Design review: a minibinder for 2-C-methyl-D-erythritol 2,4-cyclodiphosphate synthase

Target, bacterial 2-C-methyl-D-erythritol 2,4-cyclodiphosphate synthase: MRIGIGYDVHKLVEGRKLILGGIEIQHEKGLLGHSDADVLVHAIMDGIIGALALGDIGKHFPDTDDKYKDICSMNLLEKVYDTMNEKGYIIGNIDCVIAAQRPKLSPYIQQIRESISKVLNTSLENINVKATTTEKLGFEGREEGISSQVVCLLIKK

Starting binder, 64 residues: GWAAAPWRELQRAARQIAEEAPDPRVAMRKAFEAIQRGRRIQRENGGVTVAEVRQVLREVLASQ

Folding the sequences together gives this model.
């Protein structure tokens, strides 16, 4: 078995959609980035790439490459799945936290888990997503950004 | 976020946790706890050092 950890952060700004796990969240602000800035998907990708000892997300999807400009992060996750599968691994379990003061994410958790499990070709029970505040501490608590922390367990096919 | 050196220390430790843990559930719990403790230090102190990460890992690896 192999374990990887992932982490990502994006700034909250007006005029952007809030996309988490490929799901649009109703909110007055969204996440800033060159892609759709899906902080949860980026952390999952970083965790899987780390578990395979293949470096980080920037090595595989450089922001200097125009073919990745404005790309949907779920398409990148699909490419990461292909790499994992070629290496002979499948998802054993993924455990995620989304740290956000607002909005409330509980209404979206089921849809997010379904979206990720379909792309990673695994059962819903292998994908856990939790949302928490930071009790108004730090940039998450000041609503300046959203972060995600991920642990991935990969098992041999 | 994470400074580069403390983050690399945690990533390397995830492989060590996988080797030393008695089963996958324990490995997942310990890895997640290590990240959460490191983030708490960052929020409280405005950053985390490699030495602090190593201390968290020693405590997590020693726990049940």
């Amino acid at each position: 078995m192999r374990i990887g950890i992932g982490y990502d952060v994006h700034k909250l700004v007006e005029g952007r959609k809030l996309i988490l796990g490929g799901i649009e969240i109703q909110h007055e602000k969204g996440l800033l980035g060159h892609s759709d800035a899906d902080v949860l998907v980026h952390a999952i990708m970083d965790g899987i790439i780390g578990a395979l000892a293949l470096g980080d997300i920037g090595k595989h999807f450089p922001d200097t490459d125009d073919k990745y400009k404005d790309i949907c992060s779920m398409n990148l996750l699909e490419k990461v799945y292909d790499t994992m599968n070629e290496k002979g691994y499948i998802i054993g379990n993924i455990d995620c936290v989304i740290a956000a003061q607002r909005p409330k994410l509980s209404p979206y958790i089921q849809q997010i888990r379904e979206s990720i499990s379909k792309v990673l070709n695994t059962s819903l029970e292998n994908i856990n997503v939790k949302a928490t505040t930071t009790e108004k501490l730090g940039f998450e608590g000041r609503e300046e950004g959203i972060s995600s922390q991920v642990v991935c367990l990969l098992i041999k096919k | 976020g994470w400074a580069a050196a403390p983050w690399r220390e945690l990533q390397r430790a995830a492989r060590q946790i996988a080797e030393e843990a008695p089963d996958p559930r324990v490995a997942m719990r310990k890895a997640f706890e290590a990240i959460q403790r490191g983030r708490r230090i960052q929020r409280e102190n405005g950053g985390v050092t490699v030495a602090e990460v190593r201390q968290v890992l020693r405590e997590v690896l020693a726990s049940q």

The site is mostly a face of beta strands, with the target's nonpolar Ile3, Ile5, Val97, Val151 and Leu153 alongside Tyr7, Asn93, Asp95 and Gln149. Target helices add Asp46, Gly50, Phe139 and Glu140. The binder lays two helices across this face, helix 1 along the target's first strand and helix 2 mainly over the others.

All structures and binding outcomes here are computed, and none has been measured. Each trial makes one or more replacements in the parent sequence, meaning the best binder so far, and is compared with it.

Trial 1. Once Arg15Lys+Pro24Ile+Gln36Leu is in the sequence, predicted affinity is far lower. In the parent sequence, Arg15 grazes target Gly50, Pro24 rests on target Met1, and Gln36 hydrogen-bonds to target Gln149. Leucine cannot make that side-chain bond, and losing proline may unsettle the start of helix 2. The variant has no reliable pose, however, and the three effects cannot be separated.

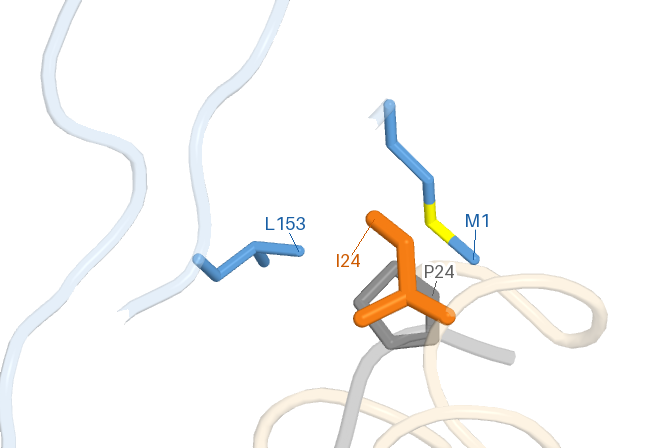
Pro24Ile, with the old side chain in gray, the new one in orange, and target Met1 and Leu153 in blue. The close-ups each come from a single predicted structure, whose polar contacts are dashed; the text goes by what most predictions agree on, which may be fewer bonds.

Trial 2. Looking at Ala14Tyr, the computed binding verdict is strongly unfavorable. This helix 1 alanine lightly touches target Ile3 and Ile5, and with tyrosine the binder cannot be placed with confidence. The helix probably runs too close to the strand to admit a ring.

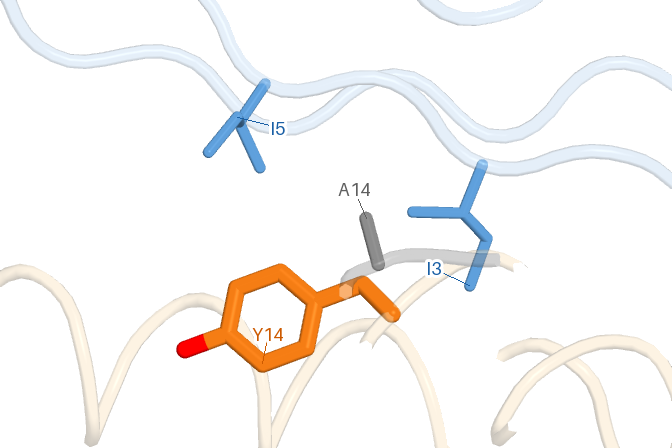
Ala14Tyr, laid onto the earlier design's pose, with target Ile3 and Ile5.

Trial 3. Gln11Ile, when placed in the parent sequence, shifts predicted binding sharply downward. Gln11, in helix 1, lies against target Ile5, while the variant finds no dependable pose. A nonpolar neighbor evidently does not make isoleucine suitable, perhaps because the position needs glutamine's reach or polar tip.

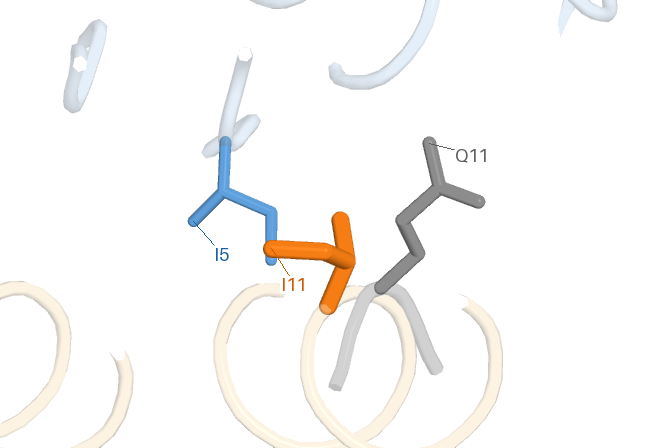
Gln11Ile, overlaid on the earlier design's pose, with target Ile5.

Trial 4. Modelled affinity after Met28Tyr stands far below that of the parent sequence. From helix 2, methionine fits against target Asn93, Val151 and Leu153. The tyrosine variant yields no trustworthy complex, which suggests that a flexible chain follows this surface better than a rigid ring.

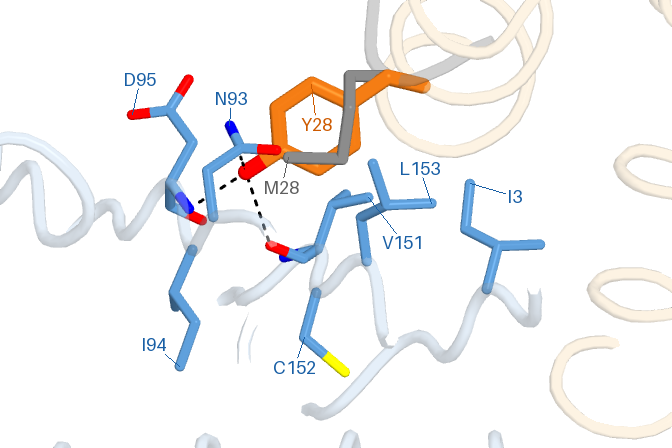
Met28Tyr among target residues including Asn93, Asp95, Val151 and Leu153.

Trial 5. In brief, Trp7Arg seems binding-neutral in the prediction. The helix 1 tryptophan covers target Ile5, Gly6 and Tyr7, whereas arginine only brushes target Asp46 and Asp56. Attraction to those acids, with new packing of binder Ala14 on target Ile5, may offset the lost ring. The parent sequence keeps Trp7.

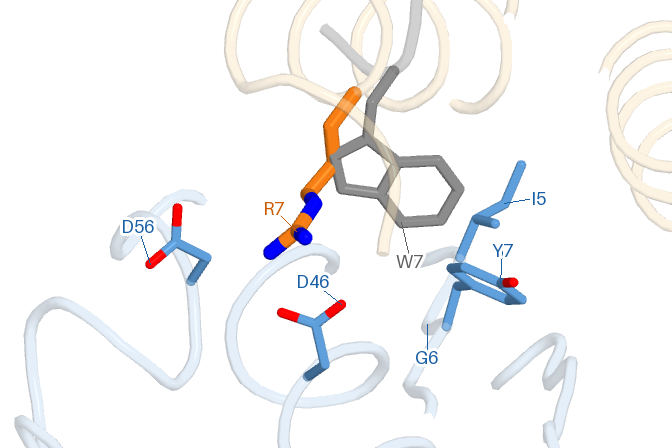
Trp7Arg with target Ile5, Gly6, Tyr7, Asp46 and Asp56.

Trial 6. With Gln11Asn+Ala14Leu+Arg15Met in the sequence, expected affinity is much lower. The original helix 1 residues meet the target at Ile5 and, lightly, at Ile3 and Gly50, but the variant's placement is uncertain. Crowding at position 14 is plausible, though the shorter amide and the lost charge could also matter.

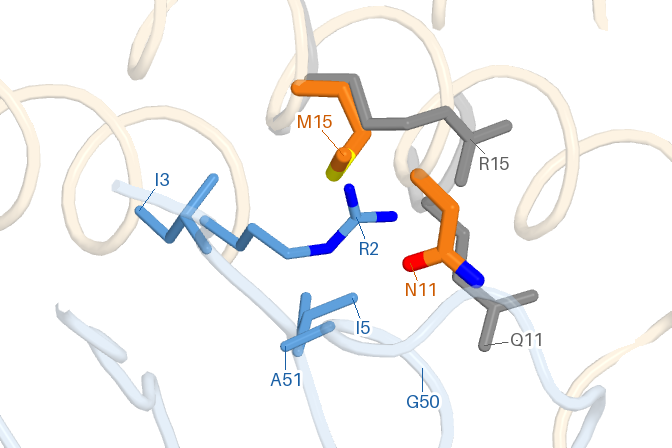
Gln11Asn+Arg15Met with target Arg2, Ile3, Ile5, Gly50 and Ala51.

Trial 7. For Ala14Leu alone, the predicted verdict on binding is strongly unfavorable. Alanine's light contact with target Ile3 and Ile5 again gives way to an unresolved pose, so this replacement could account for trial 6 by itself. Leucine and tyrosine both fare badly here, pointing to size as the limit.

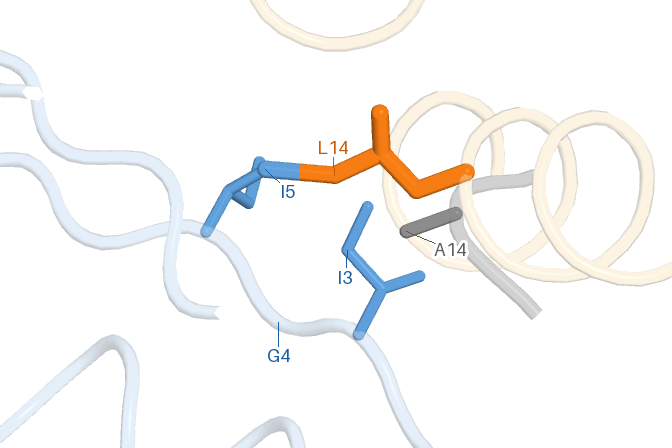
Ala14Leu with target Ile3, Gly4 and Ile5.

Trial 8. Placing Ala27Phe in the parent sequence greatly weakens modelled binding. Ala27, in helix 2, just reaches target Met1 and Ile3, and the variant settles into no credible pose. That faint contact may mark a narrow gap with no room for a ring.

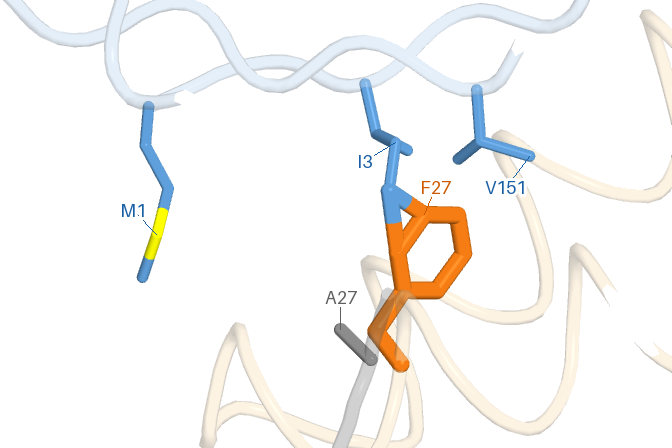
Ala27Phe with target Met1, Ile3 and Val151.

Trial 9. Predicted affinity after Phe32Trp stands far above that of the parent sequence. Both rings reach from helix 2 onto target Asp95, Cys96, Val97 and Val151. Tryptophan trades target Lys130 for Gln149 and Val150, and hydrogen-bonds to Asp95. Its broader ring and NH donor probably explain the gain. Elsewhere, binder Gln11 bonds to target Asp46, and binder Ala14 and Ala27 settle onto target Ile5 and Ile3, although binder Arg43 loses its salt bridge to target Glu140. Trp32 is carried forward.

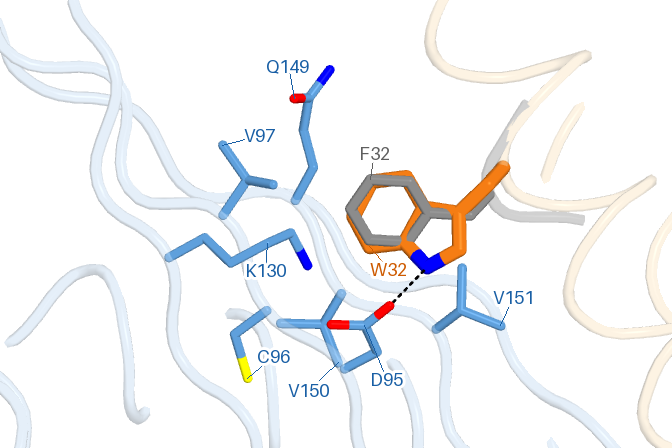
Phe32Trp with target residues including Asp95, Val97, Lys130, Gln149 and Val151.

Trial 10. Once Pro24Lys is in place, computed affinity is lower. Lysine keeps proline's contacts with target Met1 and Leu153, but binder Met28 leaves target Asn93. Proline often suits the first turn of a helix, so its rigidity may help position helix 2.

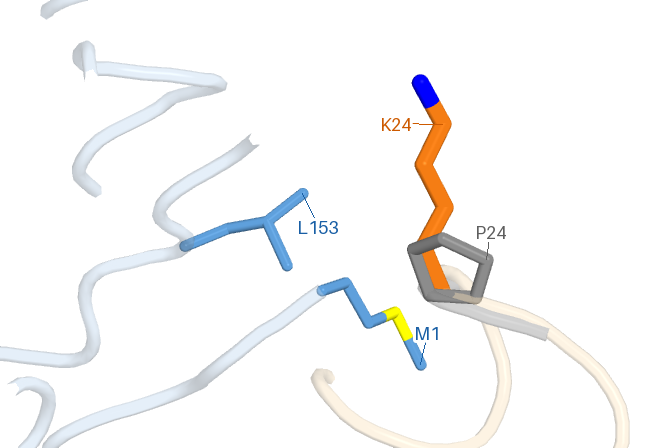
Pro24Lys with target Met1 and Leu153.

Trial 11. Looking at Ile35Leu, the modelled binding verdict is neutral. Either isomer reaches from helix 2 to target Ile5 and Gln149. Binder Arg15 gains a hydrogen bond to the backbone of target Gly50 while binder Gln11 loses its bond to target Asp46, and packing gains and losses elsewhere also appear to cancel. The parent sequence is unchanged.

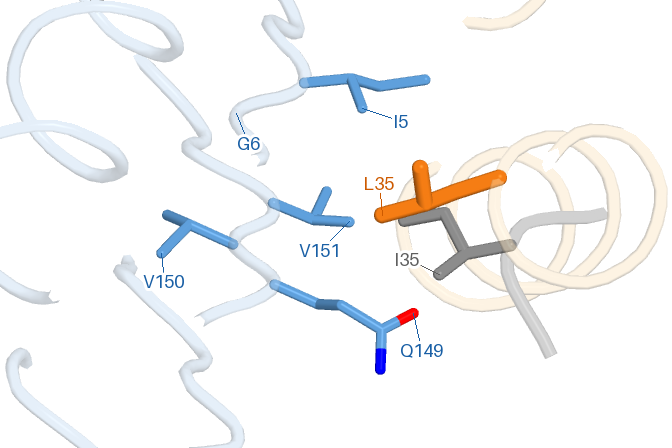
Ile35Leu with target Ile5, Gly6, Gln149, Val150 and Val151.

Trial 12. Leu10Met+Ala27Leu+Trp32Phe, when placed in the parent sequence, shifts predicted binding steeply downward. Binder Met10 lies on target Ile5 and binder Leu27 on target Ile3, but phenylalanine gives up the hydrogen bond to target Asp95. The returning salt bridge from binder Arg43 does not compensate. Trial 9 makes the reversion a likely cause, though bulk at position 27 may add to it.

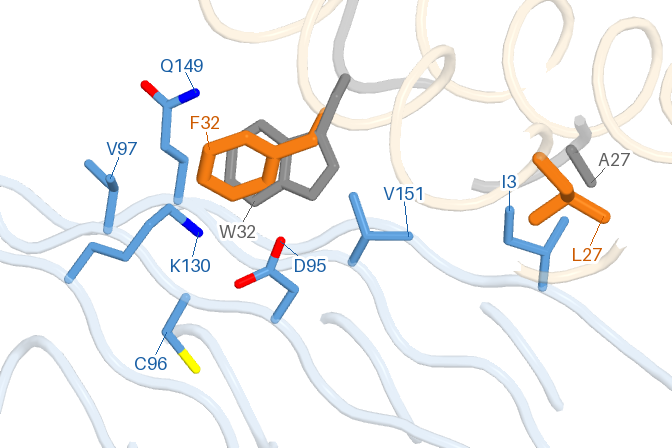
Trp32Phe+Ala27Leu with target residues including Ile3, Asp95, Val97 and Val151.

Trial 13. Expected affinity after Ala27Trp stands far below that of the parent sequence. Alanine now sits against target Ile3, and tryptophan leaves the binder without a reliable placement. As with phenylalanine, the ring probably overfills the space.

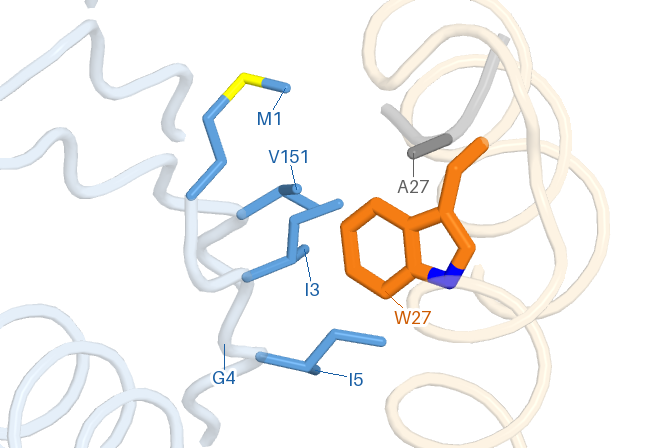
Ala27Trp with target Met1, Ile3, Gly4, Ile5 and Val151.

Trial 14. In short, Arg39Ile seems to help predicted binding. This helix 2 arginine hydrogen-bonds to target Tyr7 and pairs with target Glu140, whereas isoleucine simply packs against target Tyr7 and Gln149. Binder Arg43 takes over the bond to Tyr7, while binder Gln11 exchanges its bond to target Asp46 for contact with Gly50. A compact nonpolar group may cost less to bury here than a flexible, charged one. Ile39 is carried forward.

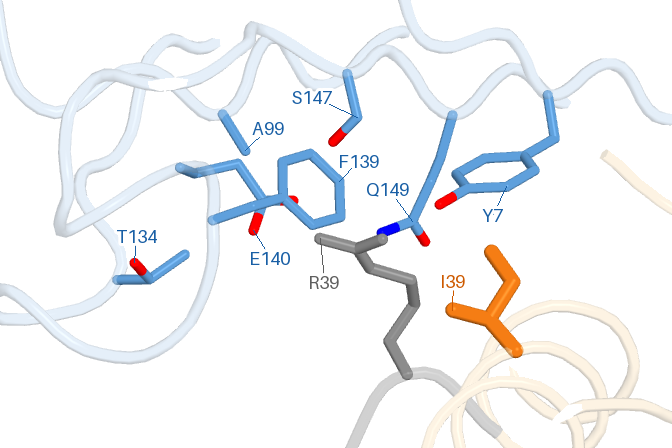
Arg39Ile with target residues including Tyr7, Phe139, Glu140 and Gln149.

Trial 15. Once Ala18Leu is in the sequence, modelled affinity is far lower. This helix 1 alanine touches target Arg2 and Ile3, and leucine adds target Met1, while binder Met28 slips off target Asn93. The contacts do not explain so large a drop, though the extra bulk may strain the fit.

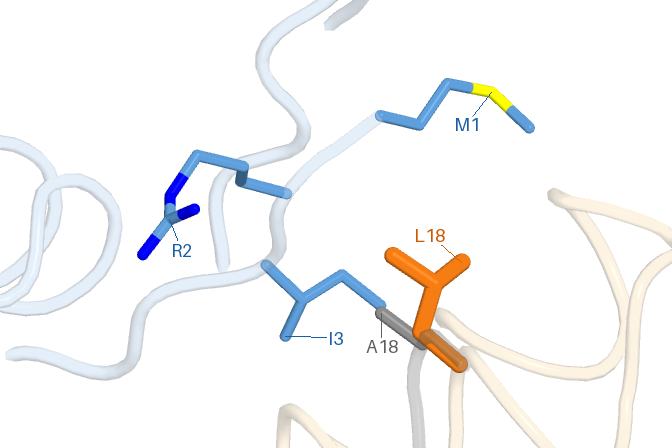
Ala18Leu with target Met1, Arg2 and Ile3.

Trial 16. For Ala34Leu, the computed binding verdict is favorable. Unlike the alanines replaced earlier, this one in helix 2 has no consistent contact with the target. Leucine reaches target Ile5, apparently filling spare space, although binder Met28 loses touch with target Leu153. Leu34 is carried forward.

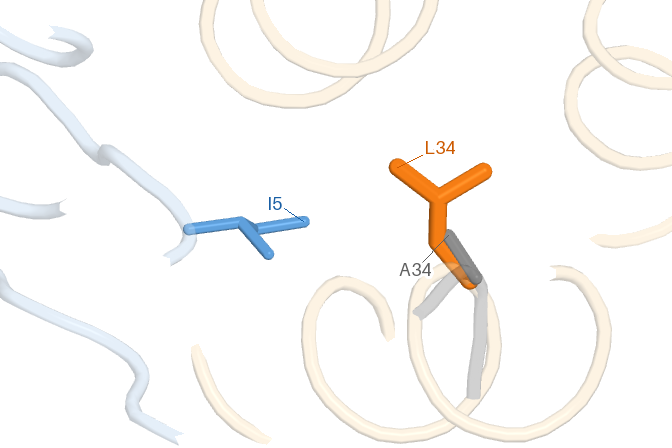
Ala34Leu with target Ile5.

Trial 17. Placing Leu10Met+Ala21Val+Ile35Leu in the parent sequence shifts predicted binding favorably. Binder Met10 stays on target Ile5, Val21 in the connecting loop still only grazes target Met1, and Leu35 meets target Gln149 as well as Ile5. Binder Gln11 gains a bond to the backbone of target Asp46, and binder Arg15 and Met28 reach target Ala51 and Asp95. The helices may be seated better, but no single replacement earns the credit, and Ile35Leu alone is neutral in trial 11. All three are carried forward.

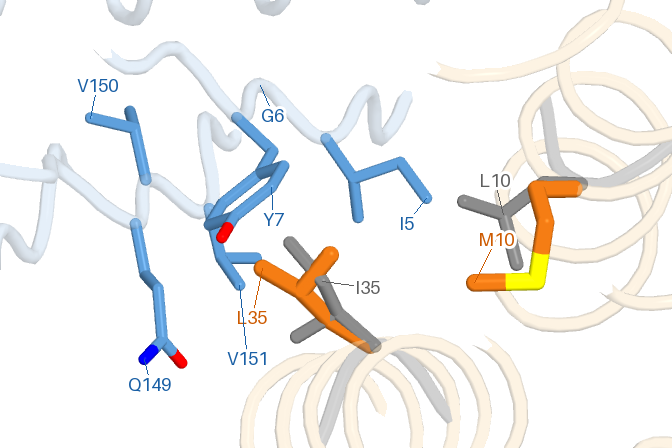
Ile35Leu+Leu10Met with target residues including Ile5, Tyr7, Gln149 and Val151.

Trial 18. Computed affinity after Ala31Leu stands far below that of the parent sequence. In helix 2, leucine keeps alanine's contact with target Val151 and adds target Ile3, but seems to wedge helix 1 out of place. Binder Gln11 loses its bond to the backbone of target Asp46, and binder Arg15 leaves target Ala51 and approaches the like charge of target Arg2.

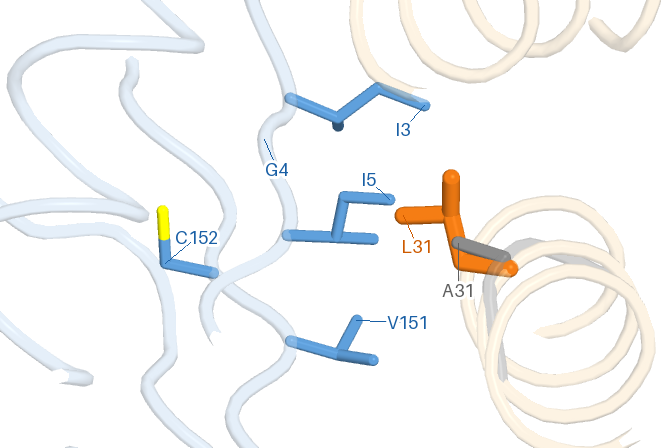
Ala31Leu with target Ile3, Gly4, Ile5, Val151 and Cys152.

Trial 19. At a glance, Met10Arg+Gln11Glu+Arg43Ala seems to hurt predicted binding badly. Arg10 only skims target Ile5, which methionine covers. Glu11 loses the backbone bonds to target Ile5 and Asp46, plausibly because a carboxylate lacks the amide's donor. Ala43 forfeits a hydrogen bond to target Tyr7, contact with Phe139 and the salt bridge to Glu140. Any of these losses could contribute, and none of the replacements is kept.

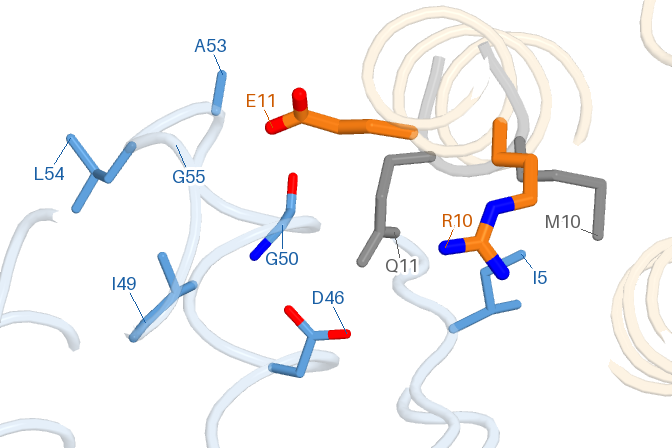
Gln11Glu+Met10Arg with target residues including Ile5, Asp46 and Gly50.

The best design overall comes from trial 17. It carries Leu10Met+Ala21Val+Phe32Trp+Ala34Leu+Ile35Leu+Arg39Ile, has a confidently modelled interface, and is predicted to bind far better than the start.

Final binder: GWAAAPWREMQRAARQIAEEVPDPRVAMRKAWELLQRGIRIQRENGGVTVAEVRQVLREVLASQ

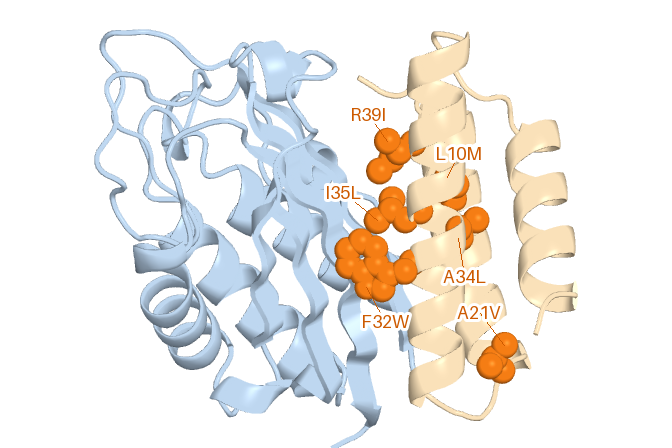
The whole final complex, with the target in pale blue, the binder in pale orange, and side chains that differ from the start as orange spheres.

The predictions favor, most clearly, tryptophan at binder position 32, where it covers target Val97 and Val151 and bonds to Asp95. They also favor aliphatic side chains at 34, 35 and 39, facing the target's Ile5, Tyr7 and Gln149, with flexible methionine at 28 and proline at 24. Binder Met10 and Trp7 add cover over target Ile5, though position 7 tolerates arginine. The best model also holds polar contacts from binder Gln11 and Arg15 to the target backbone, and from binder Arg43 to target Tyr7 and Glu140. Of these three, only Gln11 is tested alone.

The predictions disfavor bulk at binder positions 14, 18, 27 and 31, where alanine already touches the target, as well as tyrosine at 28 and isoleucine at 11. The one alanine that gains from enlargement on its own, at 34, starts without steady contact. The modelled preference is for small residues where the helices lie close to the strands, and added nonpolar bulk only where there is room.